# Editing a minibinder against a MutS-like N-terminal domain

The target is a MutS-like DNA mismatch repair N-terminal domain-containing protein from Eubacteriales, and the starting design is a 72-residue helical minibinder. All structures and binding effects here are computed, not measured, and may be mistaken.

Target sequence: MGIINMIQTIKLVHKLDIILVKIGKFYQVYGKDAYIISYLFGYKLKRVENVMVCGFPLSSVNKIISILEDKKINYLIVDRRNNYEVDERLDNKNLNNYTKYFEKAKKYISYKTRIDNINNFLLENIDKEDFKDIIRKMEDVINERGEISSH

Starting design: QEDLSEEDYAYNDFLMDALDALFSGDSKNKSSEDIIEEVADDYREEFEDEEEFEEFFEDLLEYLEEIKEDFQ

The binder's first helix lies across the target's strands, with Leu15, Met16, Leu19 and Phe23 covering a surface that includes target Phe26, Val48, Gly55 and Phe56. Its third helix flanks target Phe26 and offers acidic side chains to target Arg80 and Arg81. The binder's N-terminal loop rests by target Phe41 and Lys63, and its C-terminal loop by target Ile4 and Val48.

Each mutant is compared with the working design, the best so far.

## Mutant 1

Glutamate 62 to glutamine with aspartate 70 to phenylalanine: probably a worse binder. The original third-helix residues form salt bridges with target Arg81 and Arg80, respectively. Gln62 only grazes its arginine, while Phe70 lies against target Ile3 and Ile4 and gives up a hydrogen bond to the Ile3 backbone. The greasy contact apparently cannot repay the lost polar ones.

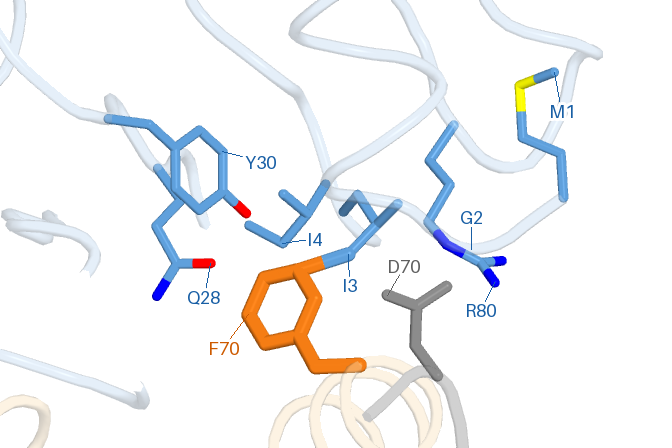
Aspartate 70 to phenylalanine near target Ile3, Ile4 and Arg80, with the old side chain gray, the new one orange and target residues blue. Throughout, dashed lines are the polar contacts of just the one model drawn; the discussion ignores those that don't recur across predictions.

## Mutant 2

Leucine 15 to glycine with phenylalanine 23 to lysine, versus the working design: a large predicted advantage to the working design. Binder Leu15 covers target Phe26, Gly55 and Phe56, and binder Phe23 covers target Val48. The mutant cannot be placed reliably, so its contacts are unknown. Stripping hydrophobic surface from the first helix is a likely cause, and glycine may also loosen that helix.

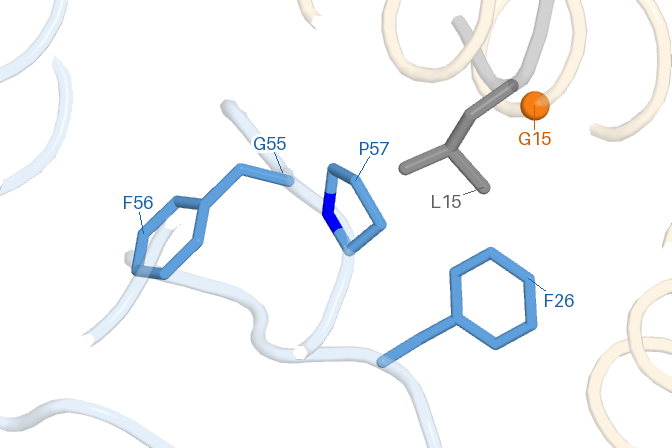
Leucine 15 to glycine beside target Phe26, Gly55 and Phe56.

## Mutant 3

Together, aspartate 3 to glycine and phenylalanine 71 to tryptophan improve the predicted affinity. Binder residue 3 keeps its backbone hydrogen bond to target Lys63. Trp71 retains the phenylalanine's contacts with target Ile4, Val48 and Glu49 and also reaches Tyr30, Val51 and Val53. The binder's tail gains backbone-to-backbone hydrogen bonds with target Gly2, Ile3 and Ile4. The larger ring plausibly fills this site better, though its effect is not isolated. Both edits enter the working design.

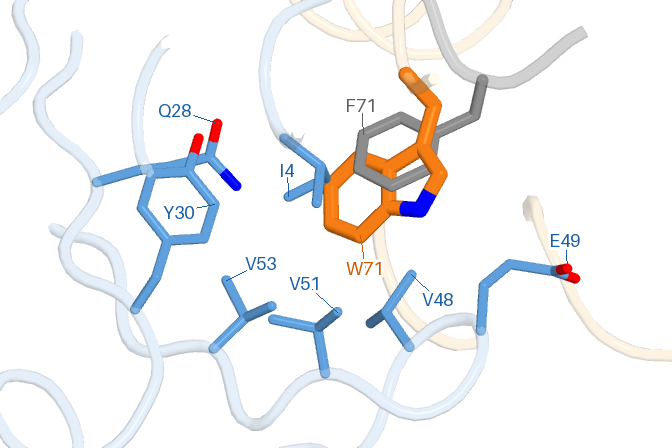
Phenylalanine 71 to tryptophan among target Ile4, Tyr30, Val48 and Val53.

## Mutant 4

Glutamate 2 to tyrosine, serine 5 to threonine, phenylalanine 56 to histidine and glutamine 72 to asparagine: probably a better binder. Tyr2 settles against target Phe41 and Ile67, hydrophobic residues that the glutamate only brushes in the working design. Binder position 5 makes no lasting contact either way, His56 lets go of target Phe26, and Asn72 loses hydrogen bonds to target Gly2 and Asn5. Meanwhile, binder Tyr11 picks up target Phe26 and Pro57. The new ring contacts may outweigh the losses, but no single edit can be credited. All four carry forward.

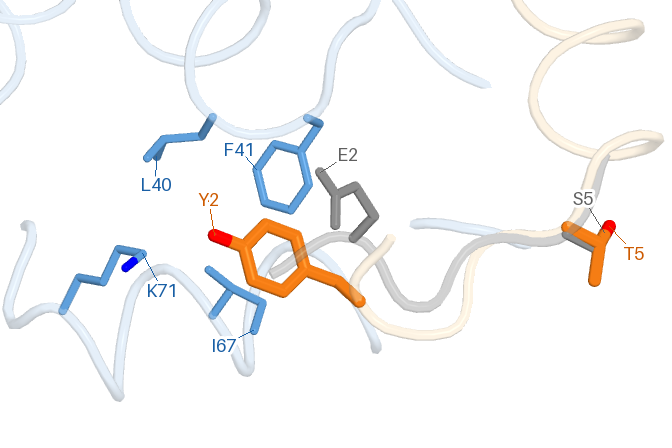
Glutamate 2 to tyrosine and serine 5 to threonine, with target Leu40, Phe41, Ile67 and Lys71.

## Mutant 5

Leucine 19 to tryptophan with leucine 60 to alanine, versus the working design: the working design is far ahead in predicted binding. Leu19 sits on target Val48 and Val53, whereas Trp19 trades Val53 for Gln28. Ala60 scarcely reaches target Phe26, which the leucine contacts. Binder Leu15 also loses target Gly55 and Phe56, suggesting that added bulk in one place and a gap in another unseat the first helix.

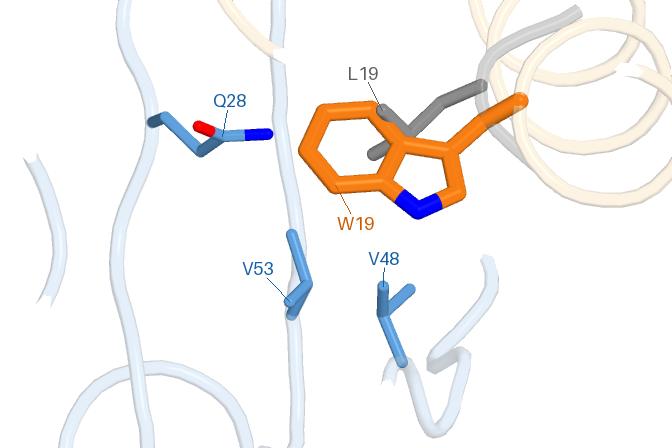
Leucine 19 to tryptophan near target Gln28, Val48 and Val53.

## Mutant 6

Introduced together, tyrosine 2 to methionine, leucine 19 to tyrosine, phenylalanine 23 to tyrosine and leucine 60 to isoleucine sharply reduce the predicted affinity. Each new side chain keeps its predecessor's target partners, so local contacts do not explain the drop. Elsewhere, binder Glu62 loses its salt bridge to target Arg81, and the tail loses backbone hydrogen bonds to target Ile3.

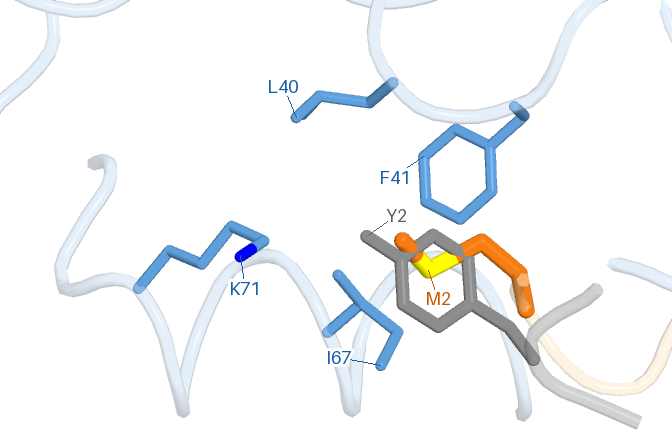
Tyrosine 2 to methionine near target Phe41 and Ile67.

## Mutant 7

Tyrosine 9 to leucine with aspartate 20 to alanine: probably a worse binder. These first-helix positions still touch target Tyr43 and Lys46, respectively. However, leucine cannot make the tyrosine's hydrogen bond to the target Phe41 backbone, and alanine cannot form the aspartate's salt bridge with Lys46. Either polar loss could account for the decline.

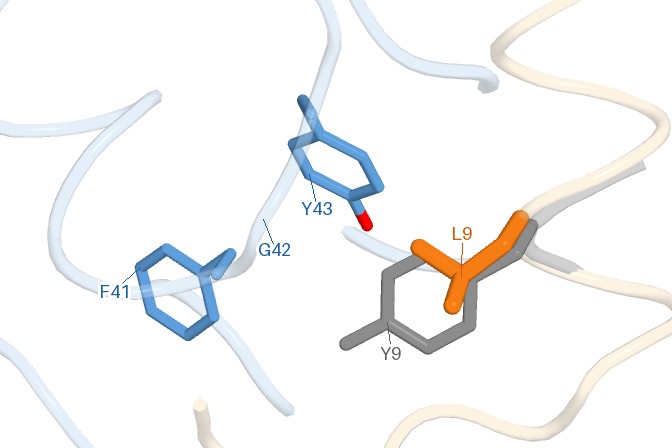
Tyrosine 9 to leucine beside target Phe41, Gly42 and Tyr43.

## Mutant 8

Leucine 15 to glutamine versus the working design: predicted binding favors the working design. Gln15 keeps the contacts with target Phe26, Gly55 and Phe56 and even adds a hydrogen bond to the Phe56 backbone. Burying a polar amide between aromatic rings probably costs more than that bond returns.

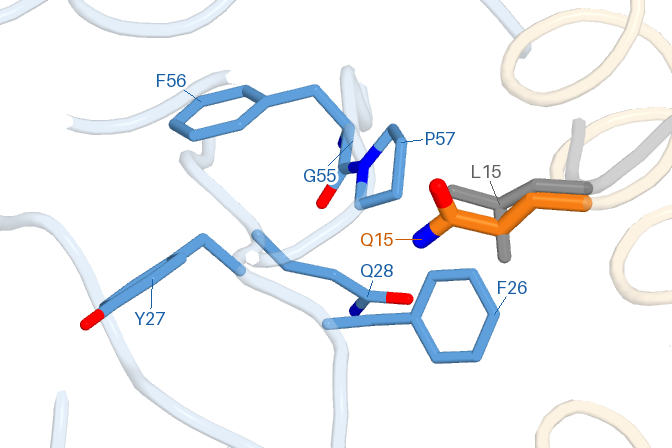
Leucine 15 to glutamine among target Phe26, Gly55 and Phe56.

## Mutant 9

Introduced into the binder, aspartate 8 to glutamate lowers the predicted affinity. Both acids form a salt bridge from the first helix to target Lys63, and binder Tyr2 actually gains contacts, leaving the result unexplained. The longer, more flexible side chain may be costlier to hold in place.

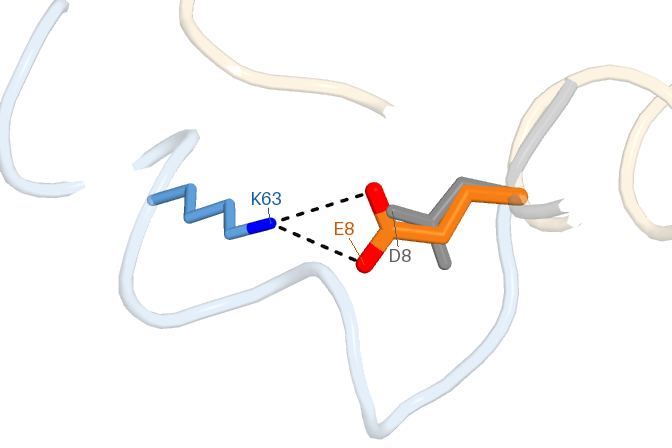
Aspartate 8 to glutamate beside target Lys63.

## Mutant 10

Asparagine 12 to glutamine: probably a better binder. In the working design, Asn12 touches target Tyr43 and hydrogen-bonds to the target Gly55 backbone. Gln12 keeps both interactions, contacts target Lys44 and Phe56, and bonds to the Lys44 backbone too. The extra methylene seems to let the amide bridge the two stretches of target backbone. This edit joins the working design.

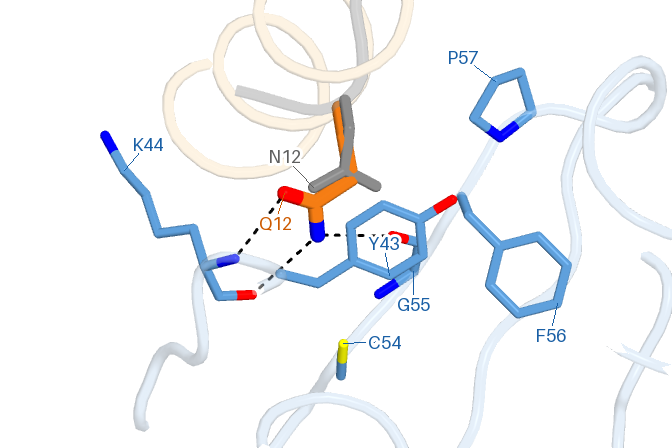
Asparagine 12 to glutamine among target Tyr43, Lys44, Gly55 and Phe56.

## Mutant 11

Aspartate 20 to glutamate versus the working design: a tie in predicted binding. Either acid lies against target Lys46 and forms a salt bridge with it, so length appears to matter little here. The working design keeps aspartate.

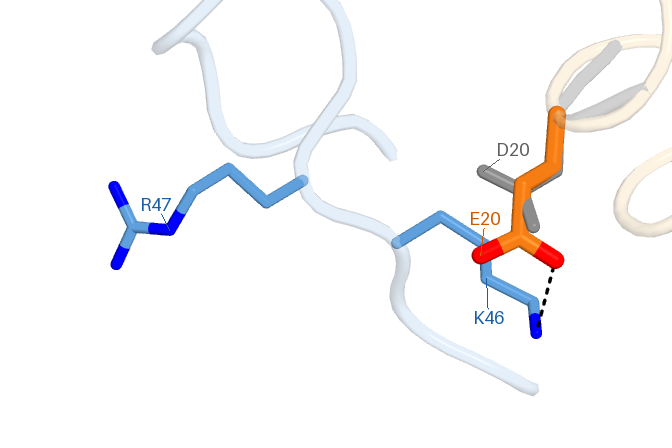
Aspartate 20 to glutamate near target Lys46 and Arg47.

## Mutant 12

In combination, tyrosine 11 to phenylalanine, leucine 19 to proline, phenylalanine 23 to arginine and glutamate 62 to glutamine severely compromise the predicted affinity. Phe11 preserves the contacts with target Phe26 and Pro57. Pro19 and Arg23 make no lasting contact, abandoning target Val48, Glu49 and Val53, while Gln62 touches target Arg81 without a salt bridge. Proline probably distorts the first helix, although the blame cannot be divided.

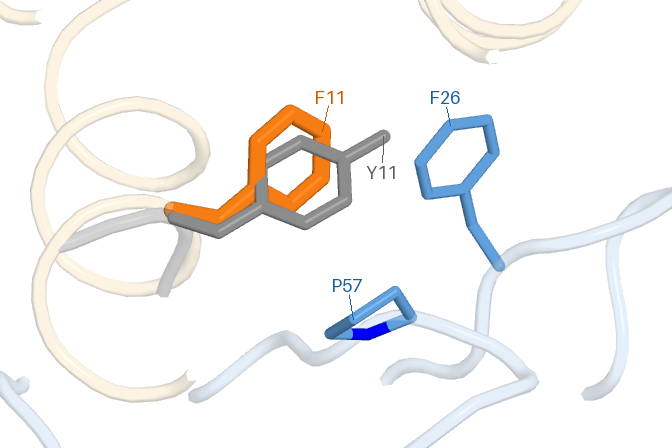
Tyrosine 11 to phenylalanine beside target Phe26 and Pro57.

## Mutant 13

Leucine 60 to tyrosine with glutamate 69 to aspartate: probably a worse binder. Tyr60 still meets target Phe26, and Asp69 loses only a marginal contact with target Arg80. Binder Tyr11, however, leaves target Phe26 and Pro57, and binder Leu15 leaves target Gly55. The bulkier ring may crowd its neighbors around Phe26.

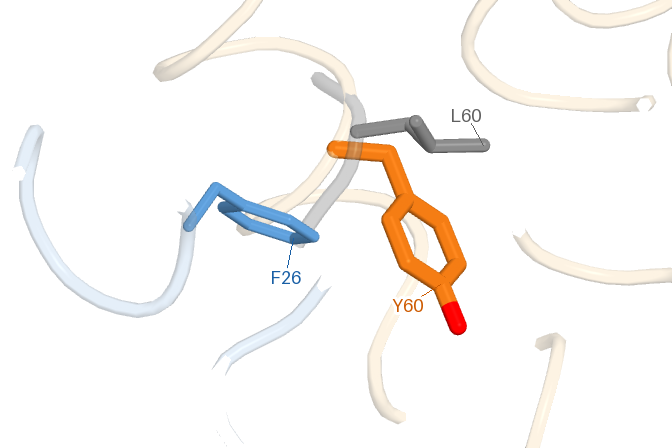
Leucine 60 to tyrosine beside target Phe26.

## Mutant 14

Isoleucine 67 to valine versus the working design: neither has the edge in predicted binding. Both branched side chains reach from the third helix to target Ile23, so the extra carbon seems dispensable. The working design keeps isoleucine.

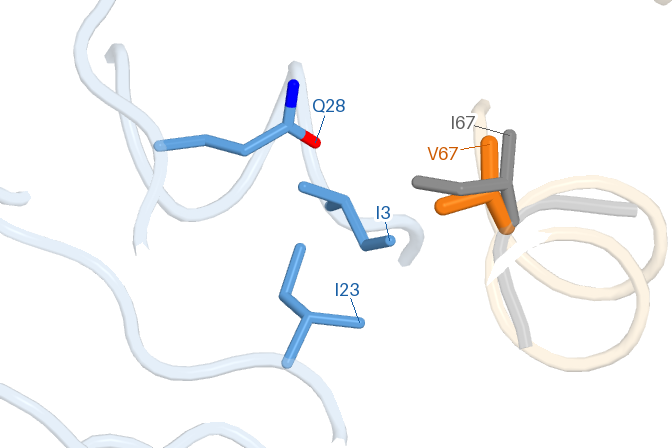
Binder isoleucine 67 to valine near target Ile3, Ile23 and Gln28.

## Mutant 15

Restoring two starting residues, tyrosine 2 to glutamate and tryptophan 71 to phenylalanine, weakens the predicted affinity. Glu2 keeps target Ile67 but loses Phe41. Phe71 keeps target Ile4 and Val48 and touches Glu49, but loses Tyr30 and the backbone hydrogen bonds to Ile3 and Ile4. This supports large aromatics at the binder's ends without showing which matters more.

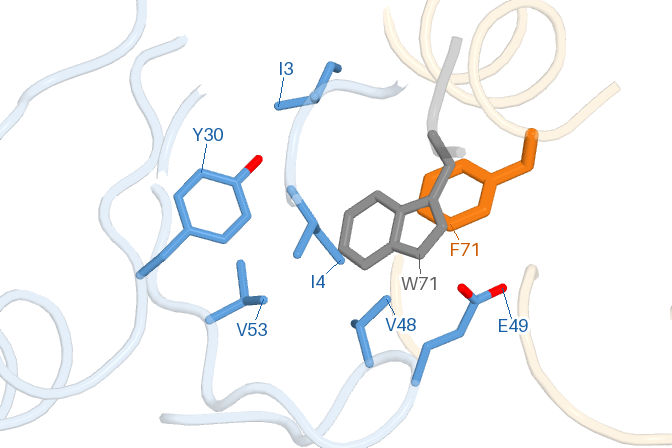
Tryptophan 71 to phenylalanine among target Ile3, Ile4, Tyr30 and Val48.

## Mutant 16

Aspartate 59 to isoleucine with tyrosine 63 to leucine: probably a worse binder. Ile59 still touches target Lys25 and Phe26, but no longer offers a negative charge near the lysine. Leu63 retains target Ile23 and Phe26 while losing the tyrosine's contact and hydrogen bond with target Gln28. Binder Glu62 also loses its salt bridge to target Arg81. The third helix seems to need its polar partners.

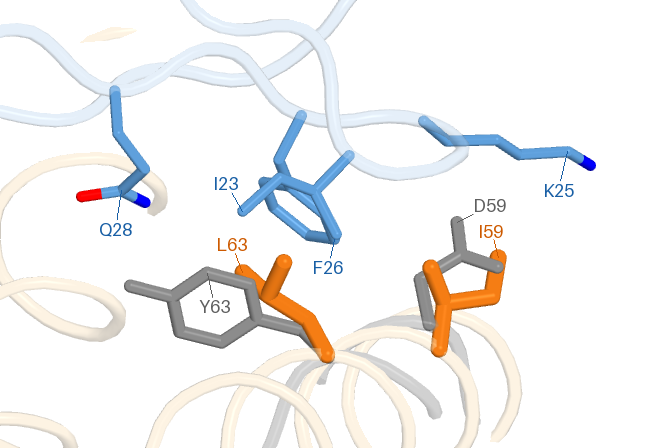
Tyrosine 63 to leucine and aspartate 59 to isoleucine, with target Ile23, Lys25, Phe26 and Gln28.

## Mutant 17

Leucine 15 to isoleucine with leucine 60 to threonine, versus the working design: the predicted advantage goes to the working design. Ile15 keeps target Phe26 and Phe56 but misses Gly55, and Thr60 hardly reaches Phe26. Both replacements branch close to the backbone and probably fill this space less well than leucine.

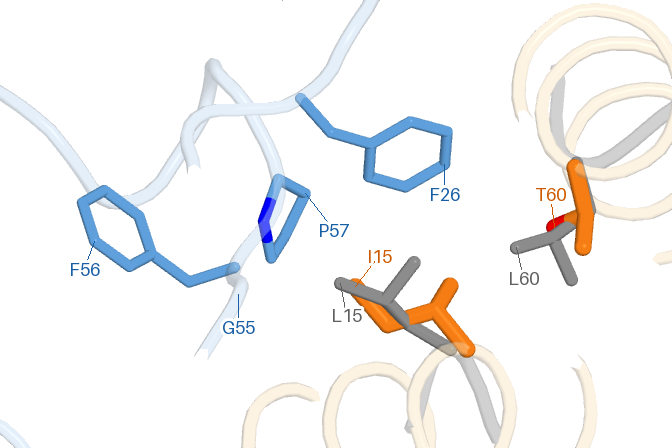
Leucine 15 to isoleucine and leucine 60 to threonine, with target Phe26, Gly55, Phe56 and Pro57.

## The final design

Mutant 10 is the best overall. It carries Tyr2, Gly3, Thr5, Gln12, His56, Trp71 and Asn72, and is predicted to bind far better than the starting design, through a confidently modelled interface.

Final sequence: QYGLTEEDYAYQDFLMDALDALFSGDSKNKSSEDIIEEVADDYREEFEDEEEFEEHFEDLLEYLEEIKEDWN

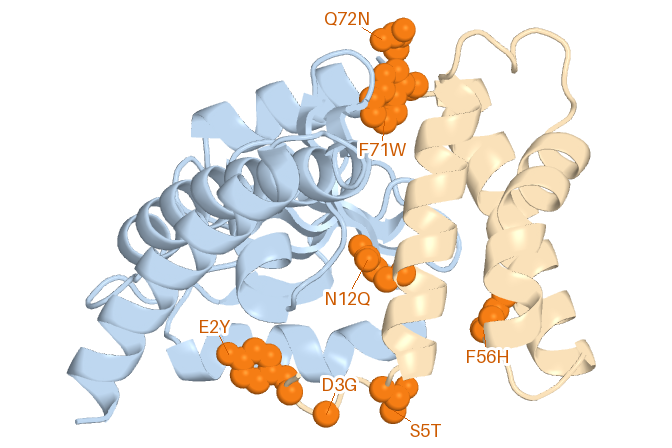
The final complex, with the target pale blue, the binder pale orange and side chains that differ from the start as orange spheres.

## What this target wants

The predictions favor a close-fitting hydrophobic center: binder Leu15 and Leu60 around target Phe26, and binder Leu19 and Phe23 over target Val48. At the ends, they favor large aromatics, with binder Tyr2 against target Phe41 and Ile67, and binder Trp71 among target Ile4, Tyr30 and Val48.

Around that center, they favor polar groups with the right reach. Binder Gln12 bonds to the target Lys44 and Gly55 backbones, binder Tyr9 to the target Phe41 backbone, and binder Tyr63 to target Gln28. Acids at binder positions 8, 20, 62, 66 and 70 pair with target Lys63, Lys46, Arg81 and Arg80. Position 8 prefers aspartate, position 20 accepts either acid, and binder position 67 accepts isoleucine or valine.

The predictions disfavor resizing the central side chains, making them polar, putting glycine or proline in the first helix, and removing salt bridges or tyrosine hydrogen bonds. Most of this evidence comes from combined edits, so the single-edit results at binder positions 8, 12, 15, 20 and 67 are the firmest guides.